# Mutating a nanobody against a dihydrofolate reductase family protein

The starting design was a 119-residue nanobody with no settled position on its target, a dihydrofolate reductase family protein from a Geminicoccaceae bacterium. Every structure and outcome here is a model's prediction, untested by experiment.

Target: MNPRTTRFELLVVASADGFIGRRSGHNPSSWASPEEQHHFLASVDRADWSFMGRRTDEEAPREDRRRVIFSTSASGLDWCSPTRLRVDPRSTGIEAMIEAIGTRHPARNCLVLGGTRVHDWFLARALIDRVVLTIEPVRFGSGMPIVSNIGGEPDAVMRRLGFRRTDSRKLNAGGTRLETFEPAGSQRIDPDRSY

Starting nanobody: QVQLVESGGGLVQAGGSLRLSCGASGTNDGFLIAGWYRQASGKQRELVASITSYGSTNYADSVKGRFTISRDNAKNTVYLQMNSLKPEDTAVYYCKALLFEGGGFQAYWGQGTQVTVSS

In silico complex, binder last:
Amino acid sequence: MNPRTTRFELLVVASADGFIGRRSGHNPSSWASPEEQHHFLASVDRADWSFMGRRTDEEAPREDRRRVIFSTSASGLDWCSPTRLRVDPRSTGIEAMIEAIGTRHPARNCLVLGGTRVHDWFLARALIDRVVLTIEPVRFGSGMPIVSNIGGEPDAVMRRLGFRRTDSRKLNAGGTRLETFEPAGSQRIDPDRSY
Amino acid sequence: QVQLVESGGGLVQAGGSLRLSCGASGTNDGFLIAGWYRQASGKQRELVASITSYGSTNYADSVKGRFTISRDNAKNTVYLQMNSLKPEDTAVYYCKALLFEGGGFQAYWGQGTQVTVSS
């Protein structure tokens, strides 16, 4: 059930105890494994557009990337450069955002990066088609959760949200894992599986 | 102000049916997870059924096959269809939802609606 042509992938790195950072502004470049950072950069390079919060954009500003930036200070559809659109998600719906960015570059495969409030916004509207979750073998004890008011190990959080894990693999000898999830109501058609 | 309002409770004979509704007012934003909890007199509140924004459902074992949770996203409303009611289903039923509000999810509880199943 995906009536739009744009697909959204939530791309998340989290600690083993379910935090995307120790505090607001704790950039994963300072604590995530090199393998995760490589995976992240490759994912951004393949995506058409990346959706993120204002703080995420400010912590890693990139004029060479196509970004939609959620900001409550934005007025309407606020293009601050040819590739960077600011928008207030309280007053602008996803279809208007997709239409706007589509005038500048195709919007077929988009990433949702962060942070927690951006995750909340997309999940509340059932807009996430796939989750790609990297779990680092570190524990923060407290910090920014993947989703507001839902805590615990990342796998358990995803299952509680109604996602089913479809892949899991190690990225390195240190125990970093990359996991993929899809909505549990999604059906995967295996061409080799017959009735 | 965001409020969850339950309706549809009442008195019913064993074997009967009721449909509970929970509507959110004060917001047009969607919910992430919504569900029904119940609390019998003198007992802890327990989960009965939940549904996610993606339509995935979960049920307590004691109600599987008898109760059905559903949602209407356009009305921001969650329903609990309760069939084959038993006296042990007697409780105050509460709606709980994680609603997007103020830039994040916040948990809200309804005031509850009494369900009484007579033998």

Residues are numbered sequentially along each chain, without an antibody numbering scheme. Each mutant was built on the best design so far, called the parent sequence.

## S56V and G103Y

Set against the parent sequence, the mutant with S56V in CDR2 and G103Y in CDR3 was indistinguishable in predicted binding. Both mutations added bulk, but neither design had a reliable pose to interpret, and both were dropped.

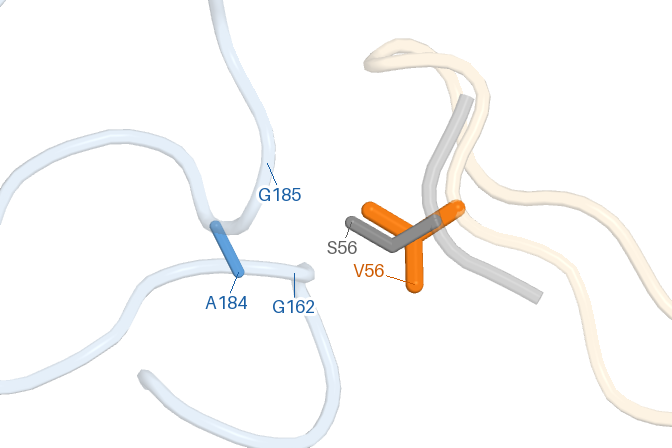
S56V near target Gly162, Ala184 and Gly185, with the old side chain gray, the new one orange and target residues blue. Only one of the repeated predictions is pictured each time, with dashes for its possible hydrogen bonds; the discussion ignores those that don't recur across predictions.

## S53L

Predicted binding with S53L worsened. A small hydroxyl side chain in CDR2 became a larger hydrophobic one, but with the placement still uncertain, no contact could explain the loss.

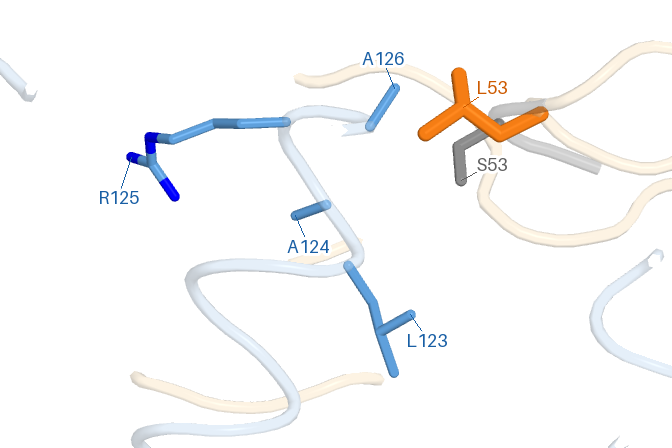
S53L near target Leu123, Ala124, Arg125 and Ala126.

## F105L

For F105L, in CDR3, the prediction was much better binding. The nanobody now had a defined pose, with its Leu105 resting against target Asp120 and Ser148 and making a backbone hydrogen bond to Asn149. Leucine may fit this spot more easily than a rigid aromatic ring. This mutant became the parent sequence.

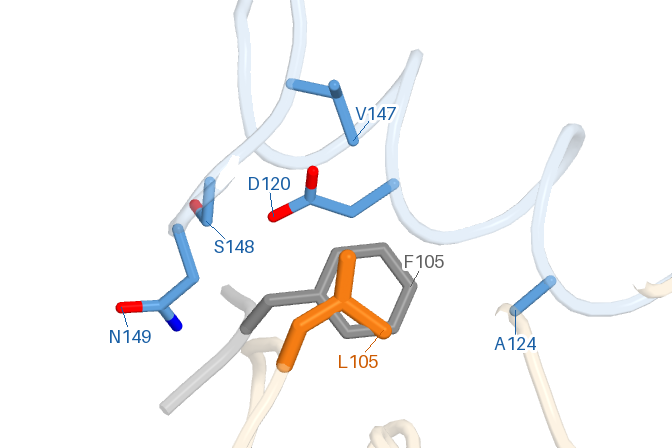
F105L near target Asp120, Ala124, Val147, Ser148 and Asn149.

## Y54W and G104N

Together, Y54W and G104N probably impaired binding. In CDR2, Tyr54 had lain against target Leu123, Ala126, Ile128, Phe163 and Pro183, hydrogen bonding to the Ile128 backbone. Tryptophan, which lacks the hydroxyl, lost that bond and the Leu123 contact. In CDR3, Gly104 had grazed target Asp120, while asparagine also brushed Arg117 and Ser148. The pose moved, and neither mutation could be blamed alone.

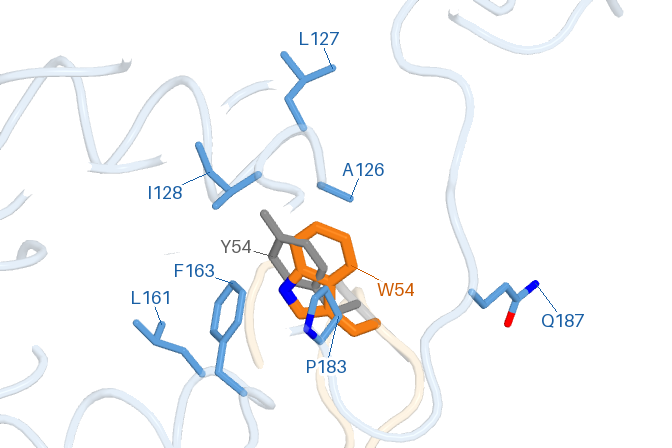
Y54W near target Ala126, Leu127, Ile128, Leu161, Phe163 and Pro183.

## G30I

Compared with the parent sequence, G30I was predicted to reduce affinity sharply. Gly30 in CDR1 had only skimmed target Ala124. Isoleucine pressed against Ala124 and Arg125, but the nanobody's Ser56 lost its contact with target Gly162. The loop may need glycine's small size or flexibility here.

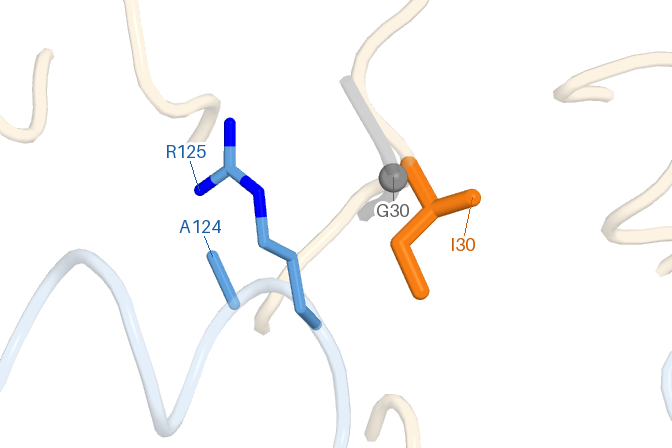
G30I beside target Ala124 and Arg125.

## L98I

Carrying L98I, the nanobody was essentially unchanged in modelled binding. Leu98 in CDR3 had touched target Asn149 and Ile150, whereas isoleucine reached only Asn149. The nanobody's Tyr54 also came away from target Leu123. These losses seemed to cost little, but with no gain, leucine stayed.

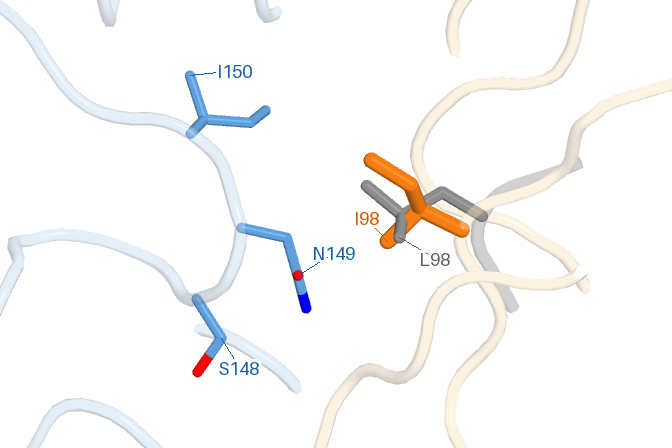
L98I near target Ser148, Asn149 and Ile150.

## S56V and G103L

The mutant pairing S56V with G103L was superior to the parent sequence in predicted binding. Valine sat against target Gly162, as serine had. Gly103 had made a backbone hydrogen bond to target Arg117, and leucine traded it for packing against Thr72, Pro89 and Arg90. That new surface was a plausible source of the gain, although neither mutation was tested alone. Both were carried forward.

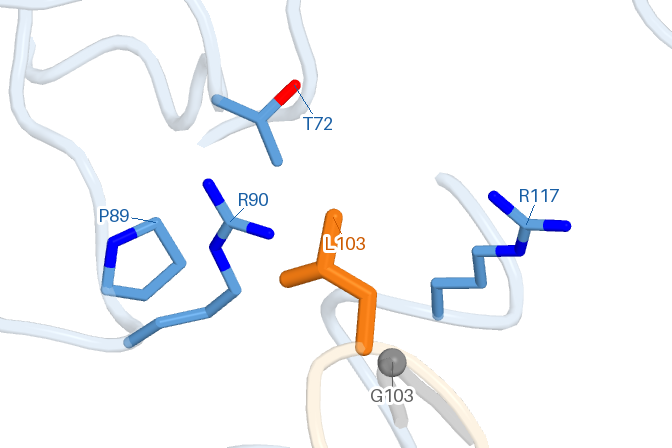
G103L near target Thr72, Pro89, Arg90 and Arg117.

## L32I and I33R

Computed binding with L32I and I33R, both in CDR1, worsened greatly. Leu32 had nestled against target Leu123, Ile150 and Leu161, while isoleucine met Asp120, Leu123 and Ala124. At position 33, light contact with target Ile150 and Arg160 became light contact with Asn149 and Ile150.

The nanobody's Leu105 lost its hydrogen bond to target Asn149, and new bonds elsewhere did not compensate. Altered branching, a charge beside hydrophobic surface, or both could have been responsible.

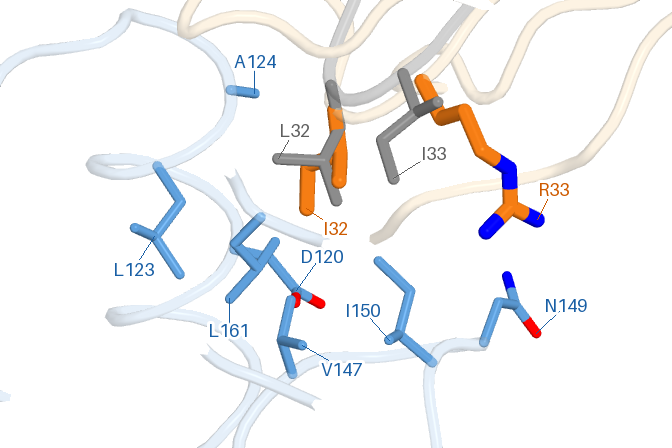
L32I and I33R near target Asp120, Leu123, Ala124, Val147, Asn149, Ile150 and Leu161.

## S53L on the new parent sequence

When S53L was tried again, the prediction was once more weaker binding. Ser53 had hydrogen bonded to the backbone of target Leu123 and touched Ala124. Leucine lay against Ala126 instead, and the pose shifted.

Despite some new contacts, the nanobody lost the salt bridge from its Asp29 to target Arg125 and the bond from its Tyr54 to target Ile128. A small hydrogen-bonding residue here probably keeps the other contacts aligned.

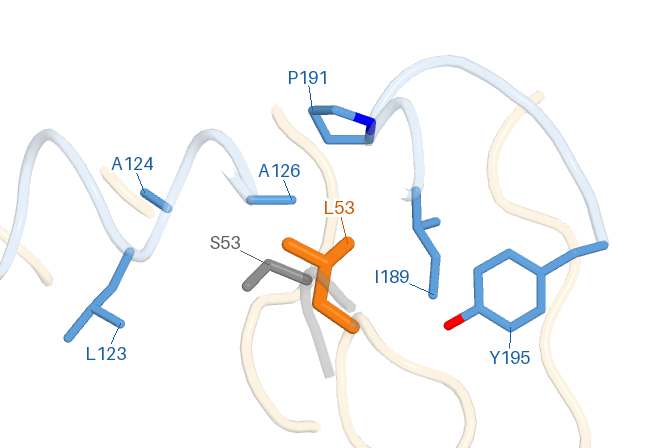
S53L near target Leu123, Ala124, Ala126, Ile189, Pro191 and Tyr195.

## L32F

L32F probably weakened binding. Phenylalanine kept leucine's contacts with target Leu123 and Leu161, gave up Ile150, and added Ala124 and Val147. CDR3 gained some packing, but the nanobody's Tyr54 no longer packed on target Ile128. With the earlier isoleucine mutant, this suggested that shape matters at position 32 as well as hydrophobicity.

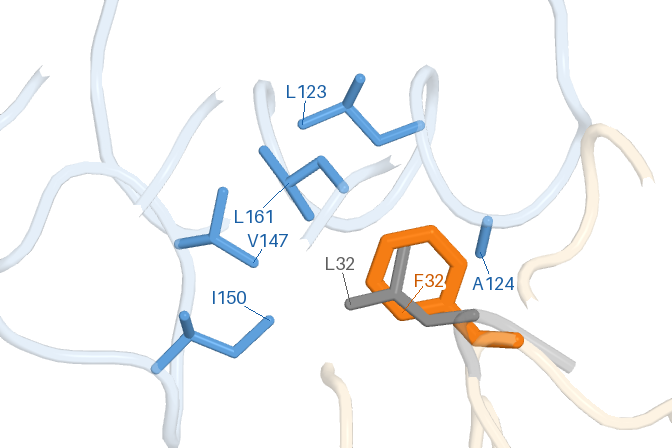
L32F near target Leu123, Ala124, Val147, Ile150 and Leu161.

## L105S

L105S was predicted to lower affinity relative to the parent sequence. Serine still hydrogen bonded to target Asn149 but lacked leucine's packing against Asp120 and Ser148. The nanobody shifted, making some new contacts while its Leu32, Phe100 and Leu103 left target Leu161, Trp121 and Arg90, respectively. Serine was presumably too small to brace the loop.

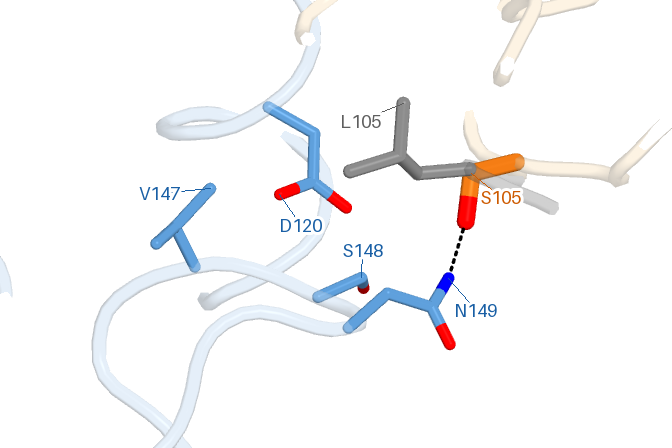
L105S near target Asp120, Val147, Ser148 and Asn149.

## Q106N

Carrying Q106N, the nanobody improved in predicted binding. Both the old amide in CDR3 and its shorter replacement only grazed target Asn149, and the nanobody's Leu103 lost touch with target Pro89. The contacts did not explain the gain. The mutation was kept.

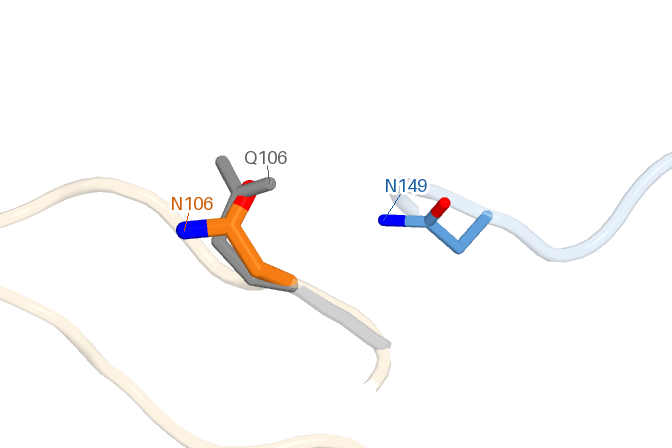
Q106N beside target Asn149.

## T57V

The T57V mutant could not be told apart from the parent sequence in modelled binding. Neither threonine nor the similarly shaped valine held a lasting target contact at this CDR2 position, which may be why the hydroxyl mattered little. The pose moved without benefit, and threonine stayed.

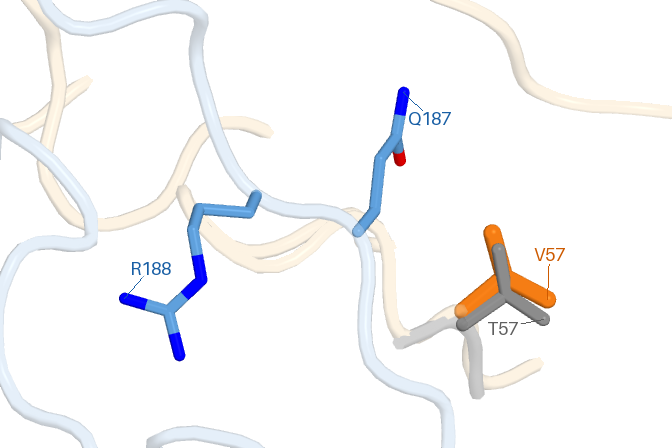
T57V near target Gln187 and Arg188.

## G104D

Predicted binding with G104D improved. Gly104 had no persistent contact in the parent sequence, whereas aspartate formed a salt bridge with target Arg117. The neighboring Leu103 also regained target Pro89. Pairing opposite charges likely helped secure CDR3, and this mutant became the parent sequence.

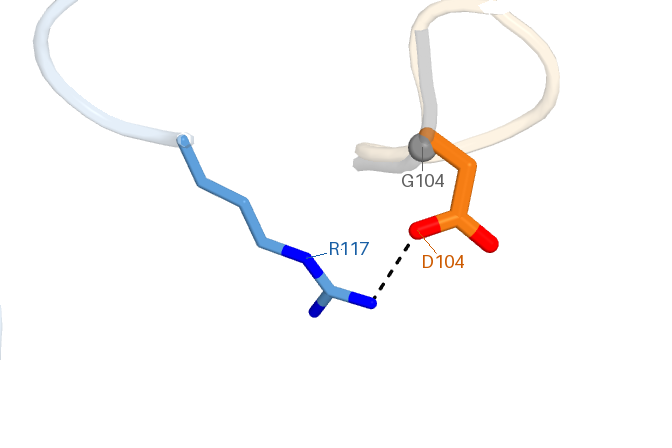
G104D beside target Arg117.

## T52H

For T52H, in CDR2, the computed result was far weaker binding. Histidine kept threonine's packing against target Leu161 and added a hydrogen bond to the Arg160 backbone, while the nanobody's Tyr54 regained target Leu123. These contacts did not account for the drop, though the larger ring may have been hard to accommodate.

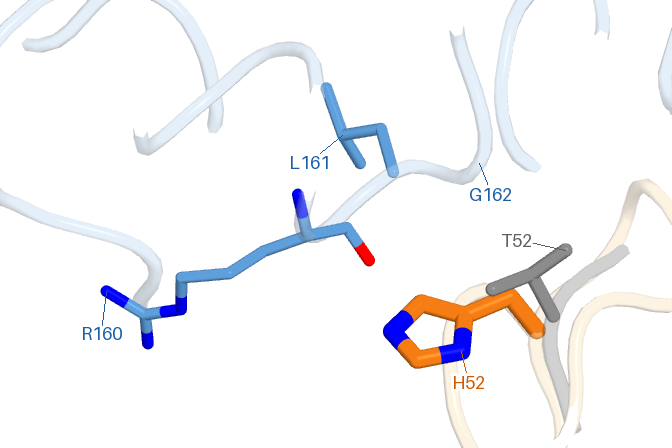
T52H near target Arg160, Leu161 and Gly162.

## L105F

L105F, which restored the starting residue, probably impaired binding severely. Like leucine, phenylalanine lay against target Asp120 and Ser148 and made a backbone hydrogen bond to Asn149, so the contacts alone gave no reason. Since serine had also fared worse, the site appeared to prefer a medium-sized aliphatic side chain.

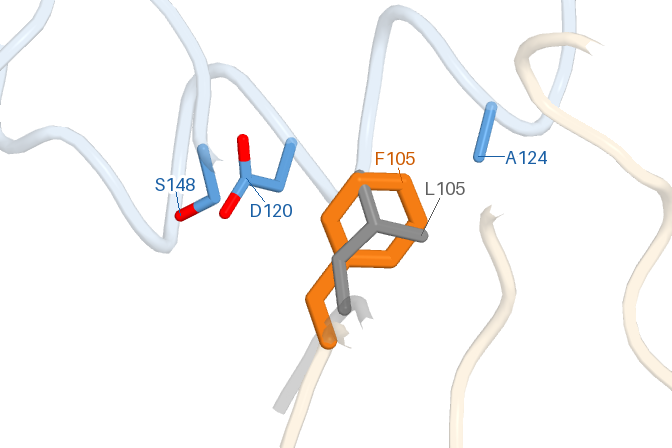
L105F near target Asp120, Ala124 and Ser148.

## F31D

Against the parent sequence, F31D was expected to reduce affinity. Both residues made only glancing contact with target Ala124, and the nanobody's Asp29 gained a backbone hydrogen bond to target Arg125. The interface offered no clear explanation, but Phe31 may help shape CDR1.

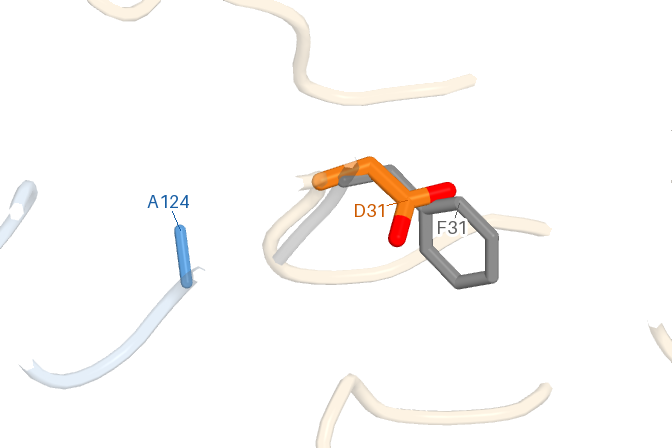
F31D beside target Ala124.

## D29W

Carrying D29W, the nanobody was impaired in predicted binding. Asp29 in CDR1 had packed against target Arg125 and formed a salt bridge with it, while tryptophan merely brushed it. New contacts from the nanobody's Phe31 and Leu32 apparently could not replace the charge pair.

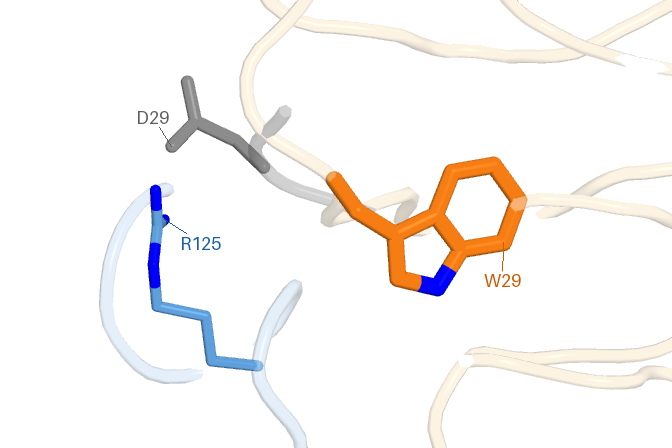
D29W beside target Arg125.

## The resulting design

The best design carried S56V, G103L, G104D, F105L and Q106N. It had a confidently modelled interface and was predicted to bind far better than the start.

Final nanobody: QVQLVESGGGLVQAGGSLRLSCGASGTNDGFLIAGWYRQASGKQRELVASITSYGVTNYADSVKGRFTISRDNAKNTVYLQMNSLKPEDTAVYYCKALLFEGLDLNAYWGQGTQVTVSS

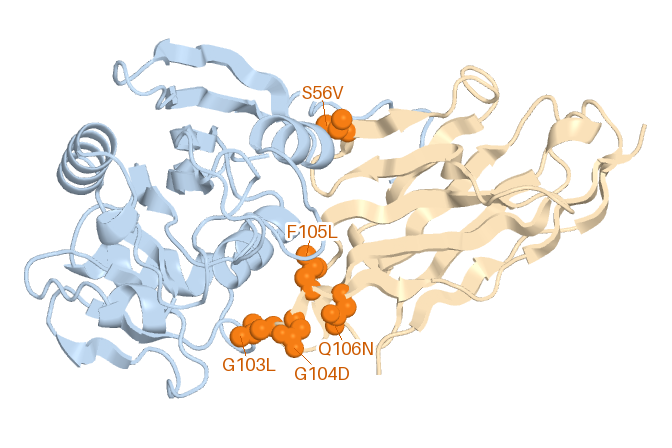
The whole complex, with the target pale blue, the nanobody pale orange and the side chains that differ from the start as orange spheres.

## What this target wants from a binder

The predictions favor a hydrophobic center with acidic side chains at its margins. The nanobody's Leu32 covered target Leu123, Ala124 and Leu161, with Ile33 and Leu98 against Ile150 and Phe100 against Asp120, Trp121 and Ala124. Its Asp29 and Asp104 paired with target Arg125 and Arg117, respectively.

In CDR2, the favored residues were a compact Thr52 against target Leu161, and Ser53 and Tyr54 for hydrogen bonds to the backbone of target Leu123 and Ile128. Tyr54 also lay against target Phe163 and Pro183, and Val56 against Gly162.

In CDR3, the clearest preference was for leucine at 105, against target Asp120 and Ser148. Leucine at 103 reached target Pro89 and Arg90, and asparagine was favored at 106 for unclear reasons.

The predictions argue against added bulk at nanobody positions 30, 32, 52 and 53, an aromatic ring or a small polar residue at 105, an acid at 31, and losing the acid at 29. Several mutants gained contacts yet were predicted to bind worse, so a new contact is worth judging by what it disturbs.